Nanobody variants against a MoaD/ThiS family protein

Target, a MoaD/ThiS family protein: MLIRAYHKLIELSLSFEPPFNELTKTLYKKFKFNKPITVKELLEYLRGEYGEEFYNLIWDKKKEGEFSSFLSIIINGISYRSDNFLNIQLKNEDDITFLYLYFGG

Starting nanobody binder, numbered sequentially along the chain: QVQLQESGGGLVQPGGSLRLSCAASGFTLGISTMSWVRQAPGEGREWVSSIFSINGATWYADSVKGRFTIARDNVKNTLYLLMDSLKSDDTAVYYCAKLIYVPGRRPTRYWGQGTQVTVSS

In silico complex, binder last:
């Protein structure tokens, strides 16, 4: 009971570009969480909100465990494609964009 | 800064057709997606259609597939929505949106002010 913690309420701004927005039915939405979360935790949350079809857009259809070669997830302007990506800790006011780049980005 | 201006809304009978325009001005560097979004009275915004700048790929909401066509004129820097077989459910304010992504910068989305479409008999 001697835990000194600020409330870790965070608000994330998510942008969904095609094909993600077909499933979310919106281009932009703010999400609130009562604790800091990782990218992995965000993806699991979105899986619950938008279903397996959304989650399946993240992964390569042929190479198990690898991200889709088209995927670009942009956090605060930085595009990520490495395994470290899932462990990135998201902070209040982080801006995350989901999109496919057919030619790379 | 990008500015978007919609036009072409109006009153139309069910089964009719309408063409919306969205003129874009200002900064347009980078990769972009342009979209139409609508909002009926008392409801949240509903995505309608998008077009991707690099390859021209298009996406449509199920509610408008086969009836609406999104198109872009790169010379005029103008986005269109061609709406056919209009229904009363299509009554809404239609907004144009553009997301711009430049590597190393946060993606930025711009919105127009909207144009009213009313479908009534």
């Amino acid at each position: 009971m001697l835990i000194r913690a600020y409330h870790k309420l965070i608000e994330l701004s998510l942008s969904f570009e095609p094909p993600f927005n077909e499933l979310t039915k919106t281009l932009y939405k703010k999400f609130k969480f009562n604790k800091p979360i990782t990218v992995k935790e965000l993806l699991e949350y979105l899986r619950g909100e938008y279903g397996e079809e959304f989650y399946n857009l993240i992964w390569d259809k042929k190479k198990e465990g690898e991200f889709s070669s088209f995927l670009s997830i942009i956090i605060n302007g930085i595009s990520y494609r490495s395994d470290n990506f899932l462990n990135i800790q998201l902070k209040n006011e982080d801006d995350i964009t989901f999109l496919y780049l057919y030619f790379g980005g | 800064q990008v500015q978007l201006q919609e036009s072409g809304g109006g009153l139309v009978q069910p089964g009719g057709s309408l063409r919306l325009s969205c003129a874009a001005s200002g900064f347009t560097l980078g990769i972009s997606t342009m979209s139409w979004v609508r909002q009926a009275p008392g409801e949240g915004r509903e995505w309608v259609s998008s077009i991707f700048s690099i390859n021209g790929a298009t996406w449509y909401a199920d509610s408008v597939k086969g009836r609406f066509t999104i198109a872009r004129d790169n010379v005029k820097n103008t986005l269109y929505l061609l709406m056919d077989s209009l229904k009363s459910d299509d009554t809404a304010v239609y907004y144009c949106a553009k997301l711009i992504y430049v590597p190393g910068r946060r993606p930025t989305r711009y919105w127009g002010q909207g144009t009213q479409v009313t479908v009534s008999s």

All structures and binding effects described here are computed, not measured.

The first mutant carries R106P+P107A in CDR3. The predicted outcome is a decline in binding. In the starting design, R106 hydrogen-bonds to target N76, and P107 rests against target I74 and T97. The mutant cannot be placed reliably on the target, so the two effects cannot be separated. The starting design remains the parent, the best design so far, from which each mutant is made.

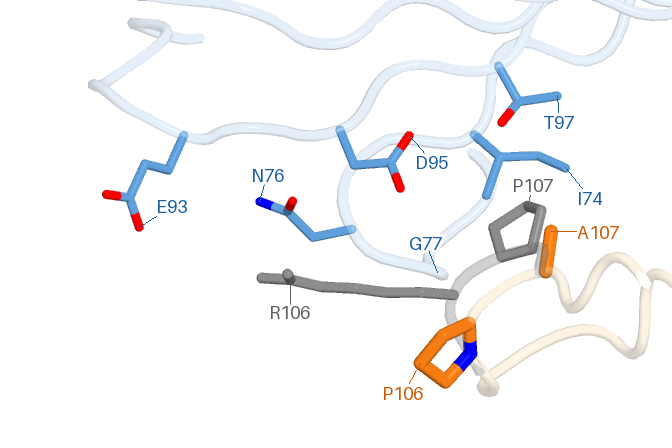
R106P+P107A near target I74, N76 and T97, with old side chains in gray, new ones in orange and target residues in blue. Throughout, dashed lines are the polar contacts of just the one model drawn; the text counts only contacts that most of the models share.

I31Y+F52I is predicted to make the binder hold the target far more tightly. In CDR1, I31 touches only target L101, whereas Y31 spans target L99 and L101, plausibly covering more nonpolar surface. In CDR2, F52 lies against target Y102, while I52 meets target P18 instead. Binder S50 also gains a hydrogen bond to target N21, and binder K65 a salt bridge with target E22. Neither replacement can be credited alone here, and both are carried forward.

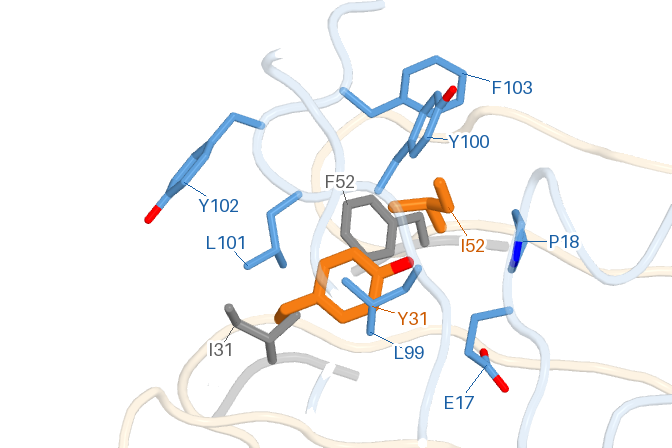
I31Y+F52I near target P18, L99, L101 and Y102.

The A97Y+R106K mutant is built from this new parent and is modelled as much the weaker binder. In the parent's CDR3, A97 grazes target L27, while R106 lies along target N76 and forms a salt bridge with target D95. A tyrosine may not fit where alanine sits, but no dependable complex emerges to show which replacement is responsible. Neither is kept.

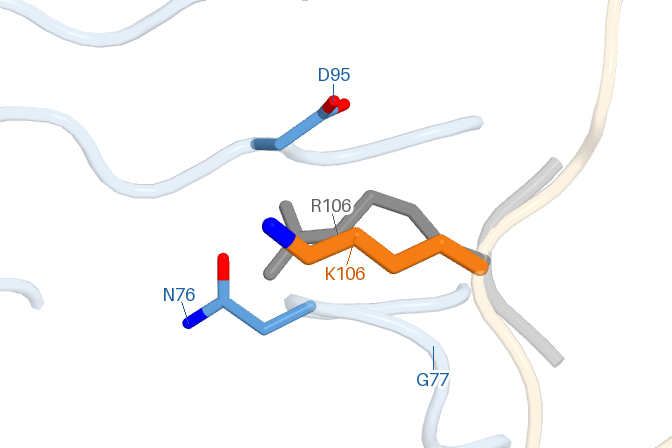
R106K, one of the two replacements, near target N76, G77 and D95.

Computed binding by the R106Y mutant trails that of the parent by a wide margin. Its position on the target is uncertain, but tyrosine cannot reproduce the charge pairing with target D95. A rigid, neutral ring is probably a poor match for this polar site beside target N76. The parent stands.

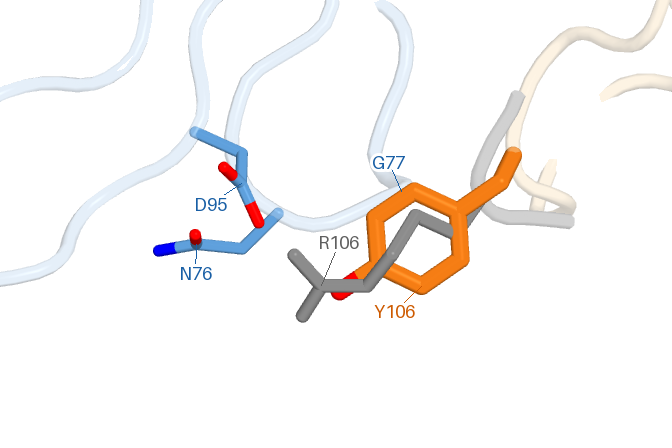
R106Y near target N76, G77 and D95.

Y31N, within CDR1, is predicted to disfavor binding strongly. The parent's ring covers target L99 and L101, whereas the mutant has no well-defined bound arrangement. Asparagine is short and polar, and presumably offers little to two leucines. Y31 is retained.

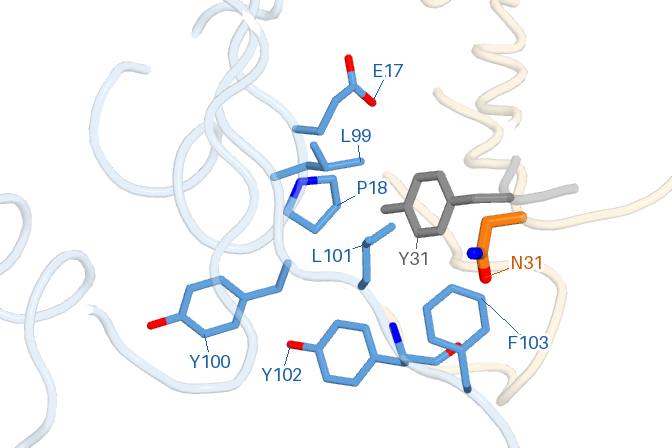
Y31N near target L99, Y100 and L101.

Binding after S53L, in CDR2, is expected to be stronger. Neither serine nor leucine makes a persistent contact with the target here, so the contacts do not explain the gain. An indirect effect on the loop that carries binder I52 is possible. S53L joins the parent.

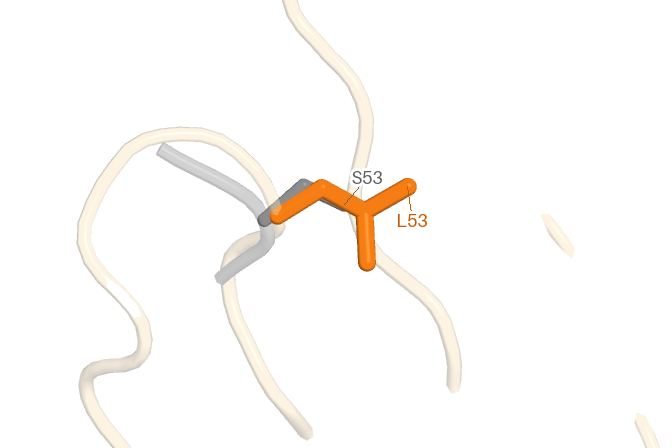
S53L, with no target residue near enough to be drawn.

The next mutant combines N55V in CDR2 with L99Y in CDR3. The predicted outcome is a large decline. In the parent, N55 only brushes target Y102, and binder L99 sits against target E17. No reliable complex is obtained for the mutant, so the cost could come from the branched valine in the loop, the tyrosine beside the glutamate, or both. The pair is dropped.

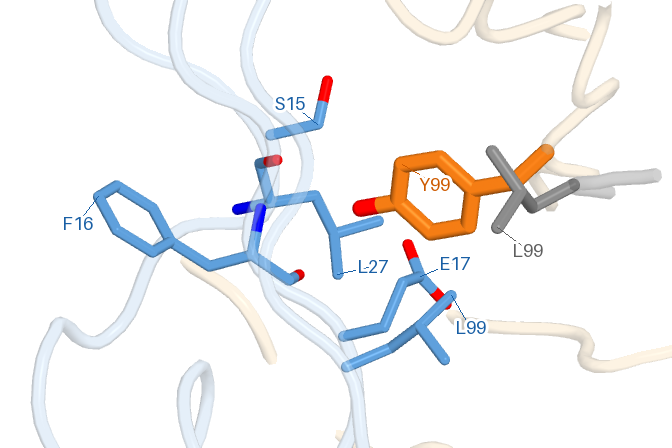
Binder L99Y, with the mutant laid onto the parent's pose, near target S15, E17 and L27.

With R105Y in CDR3, the binder is predicted to hold the target about as well as before. Arginine and tyrosine each make only glancing contact with target G77, which suggests that neither the charge nor the ring contributes much at this edge of the interface. The parent keeps R105.

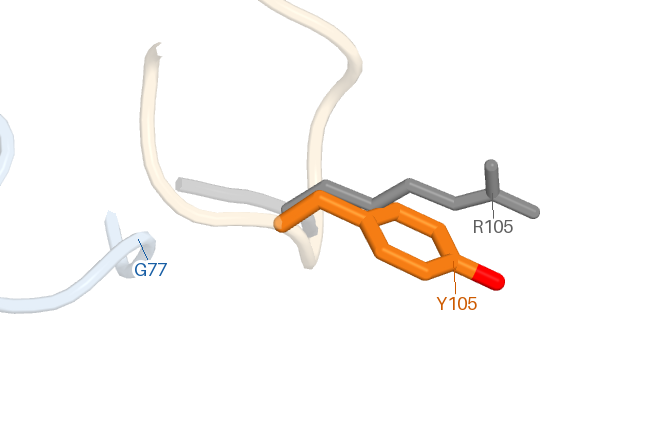
R105Y near target G77.

The R106K mutant, built from the same parent, is modelled as neither clearly stronger nor weaker. Lysine lies against target N76 and D95, although without arginine's salt bridge, and binder W59 gains a contact with target F103. A long, flexible, positive side chain thus appears sufficient. This points to A97Y as the likelier liability in A97Y+R106K, though that mutant lacks S53L. R106 stays.

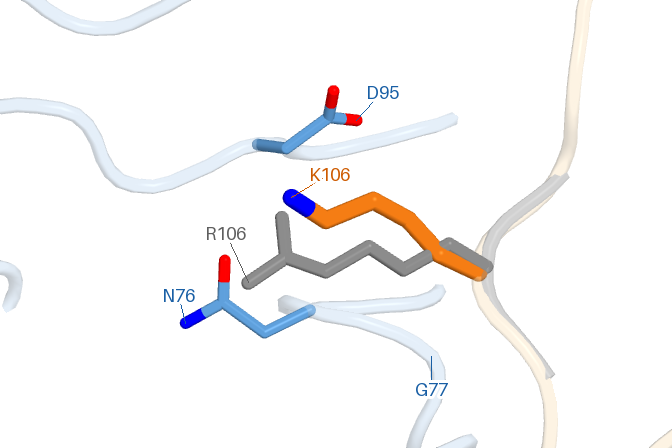
R106K near target N76, G77 and D95.

Computed binding by the S35H+A97Y mutant falls far below that of the parent. S35 in CDR1 touches target L27; H35 keeps that contact, reaches target P18 and hydrogen-bonds to target E17. Y97 presses on target L27, which alanine only grazes, and CDR3 adds contacts with target S15, E93 and D95. However, binder Y31 leaves both target leucines, and binder T33 loses its hydrogen bond to target E17. The larger side chains may shift the binder, trading valuable contacts for poorer ones. Neither is kept.

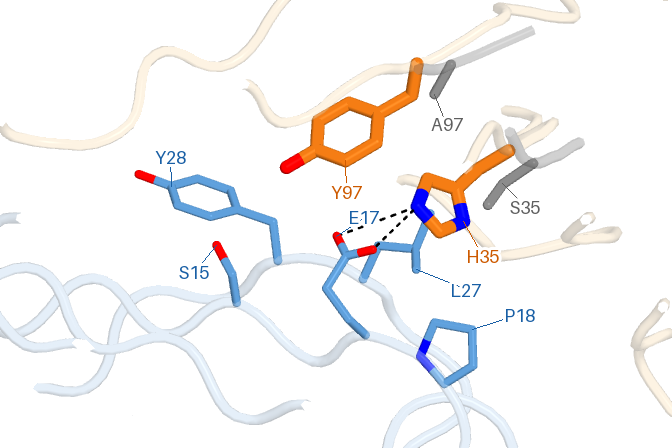
S35H+A97Y near target E17, P18 and L27.

T33K, within CDR1, is predicted to weigh heavily against binding. The T33 hydroxyl hydrogen-bonds to target E17, and the mutant cannot be positioned with confidence. Although lysine complements glutamate in charge, it is probably too long for a site that a short side chain already reaches. The parent is unchanged.

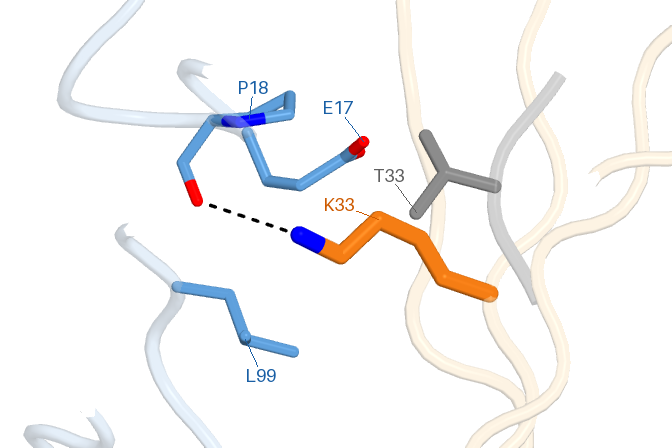
T33K near target E17, P18 and L99.

Binding after Y31A is expected to be much weaker. Where tyrosine covers target L99 and L101, alanine scarcely reaches the latter. Because this single replacement removes the ring without adding charge or bulk, it supports the view that the ring's packing matters. Y31 is retained.

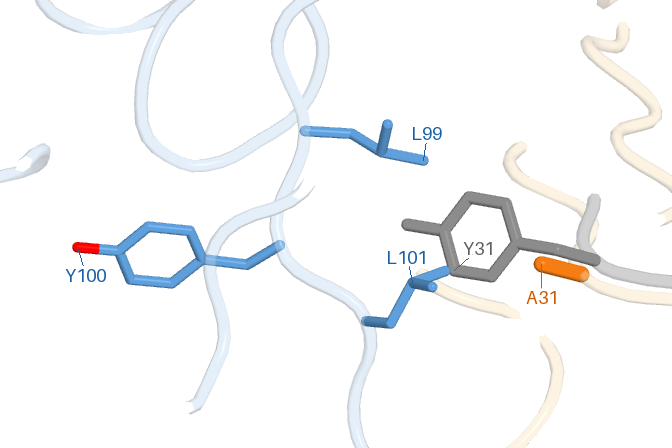
Y31A near target L99, Y100 and L101.

Two replacements are next made in CDR3, Y101H+R105K. The predicted outcome is a steep decline. Binder Y101 contacts target I74 and L101, but the smaller, more polar histidine keeps only the first, and binder R106 loses its packing against target N76. K105 skims target G77 just as arginine does. Since position 105 tolerates tyrosine, Y101H is the likelier cause, although it is not tested alone. The pair is dropped.

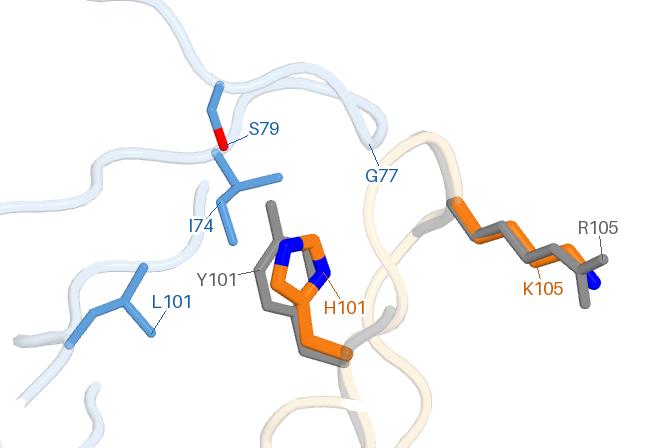
Y101H+R105K near target I74, G77 and L101.

Y31L+R106P is predicted to make the binder hold the target far less tightly. L31 touches target L101 but misses target L99. P106 meets target G77 in place of N76 and D95, and the hydrogen bond from binder T33 to target E17 disappears. Reduced nonpolar coverage in CDR1 and an uncharged, constrained residue in CDR3 may both contribute. The parent stands.

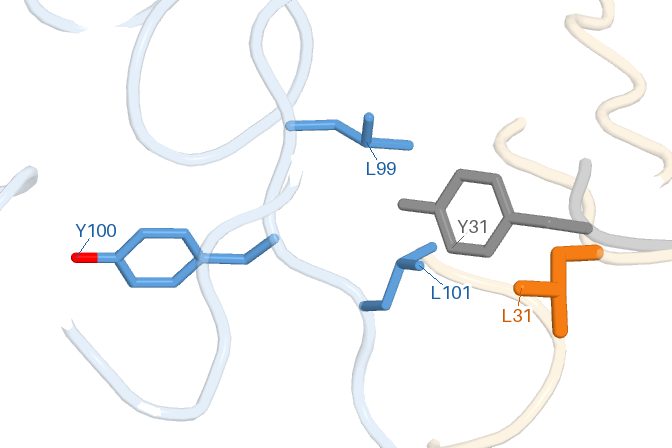
Y31L, one of the two replacements, near target L99, Y100 and L101.

The T33S+L99F mutant is built from the parent and is modelled as the stronger binder. S33 preserves the hydrogen bond to target E17. F99 stays against that glutamate and also reaches target T97, which binder P107 no longer touches. Binder Y31 now packs against target E17 and hydrogen-bonds to it. The smaller hydroxyl residue and the larger ring may together fit better around the glutamate, though their separate effects are unknown. Both are carried forward.

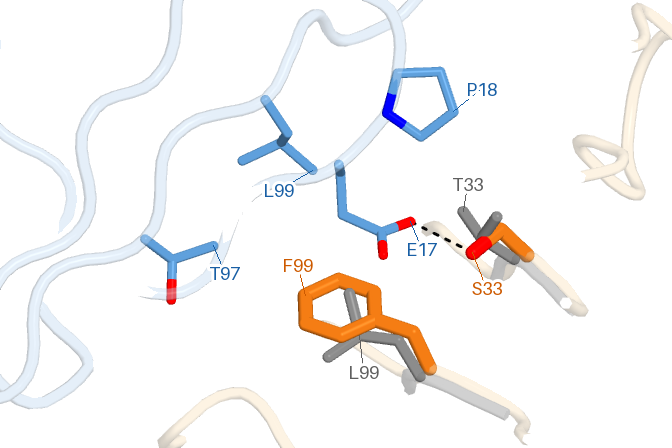
Binder T33S+L99F near target E17, P18 and T97.

Computed binding by the Y31K mutant lags far behind that of this parent. Y31 engages target E17, L99 and L101, while the mutant yields no trustworthy complex. Lysine could in principle pair with the glutamate, but it probably cannot replace a broad ring over the leucines. It is not kept.

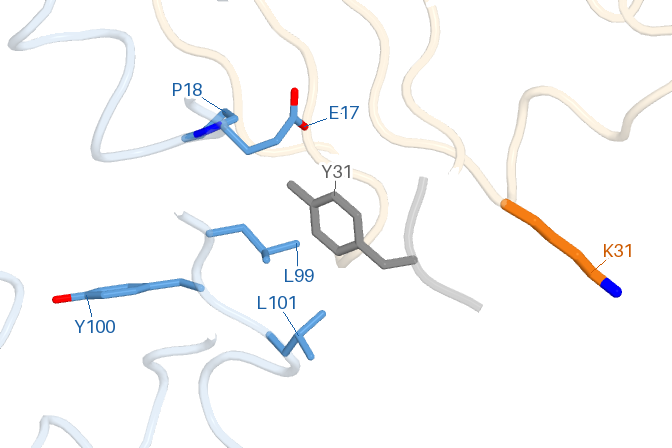
Y31K, with the mutant laid onto the parent's pose, near target E17, L99 and L101.

The best design overall carries I31Y+T33S+F52I+S53L+L99F, has a confidently modelled interface, and is predicted to bind far better than the start. Its sequence is: QVQLQESGGGLVQPGGSLRLSCAASGFTLGYSSMSWVRQAPGEGREWVSSIILINGATWYADSVKGRFTIARDNVKNTLYLLMDSLKSDDTAVYYCAKFIYVPGRRPTRYWGQGTQVTVSS

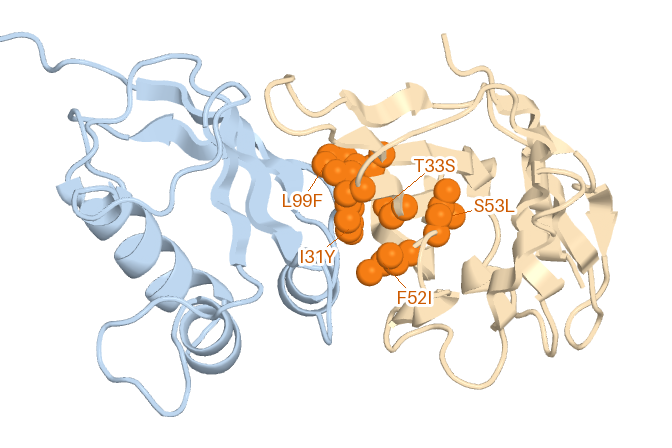
The final complex, with the target in pale blue, the binder in pale orange and side chains that differ from the start as orange spheres.

The predictions favor a binder that surrounds target E17 and covers the nonpolar surface nearby. Tyrosine at binder position 31 does both, reaching target L99 and L101 as well as the glutamate. Target E17 also receives a hydrogen bond from a small hydroxyl residue at binder position 33, packing from a hydrophobic residue at binder position 99, and a salt bridge from binder R109. Serine and phenylalanine are the best pair tried at 33 and 99.

Elsewhere, the models favor binder Y101 against target I74, and arginine or lysine at binder position 106 beside target N76 and D95. Leucine is preferred to serine at 53 without a steady contact, and position 105 appears tolerant. Binder I52 and W59 cover target P18, while binder V37, W47, S50 and K65 engage the target's stretch from N21 to L27, although none of these is tested individually.

The predictions argue against small or charged residues at binder position 31, lysine at 33 and tyrosine at 106. Paired replacements also caution against added bulk at 35 and 97, histidine at 101, proline at 106, and N55V+L99Y. Added contacts or a complementary charge appear to be of little use if they displace the packing and hydrogen bonding of CDR1.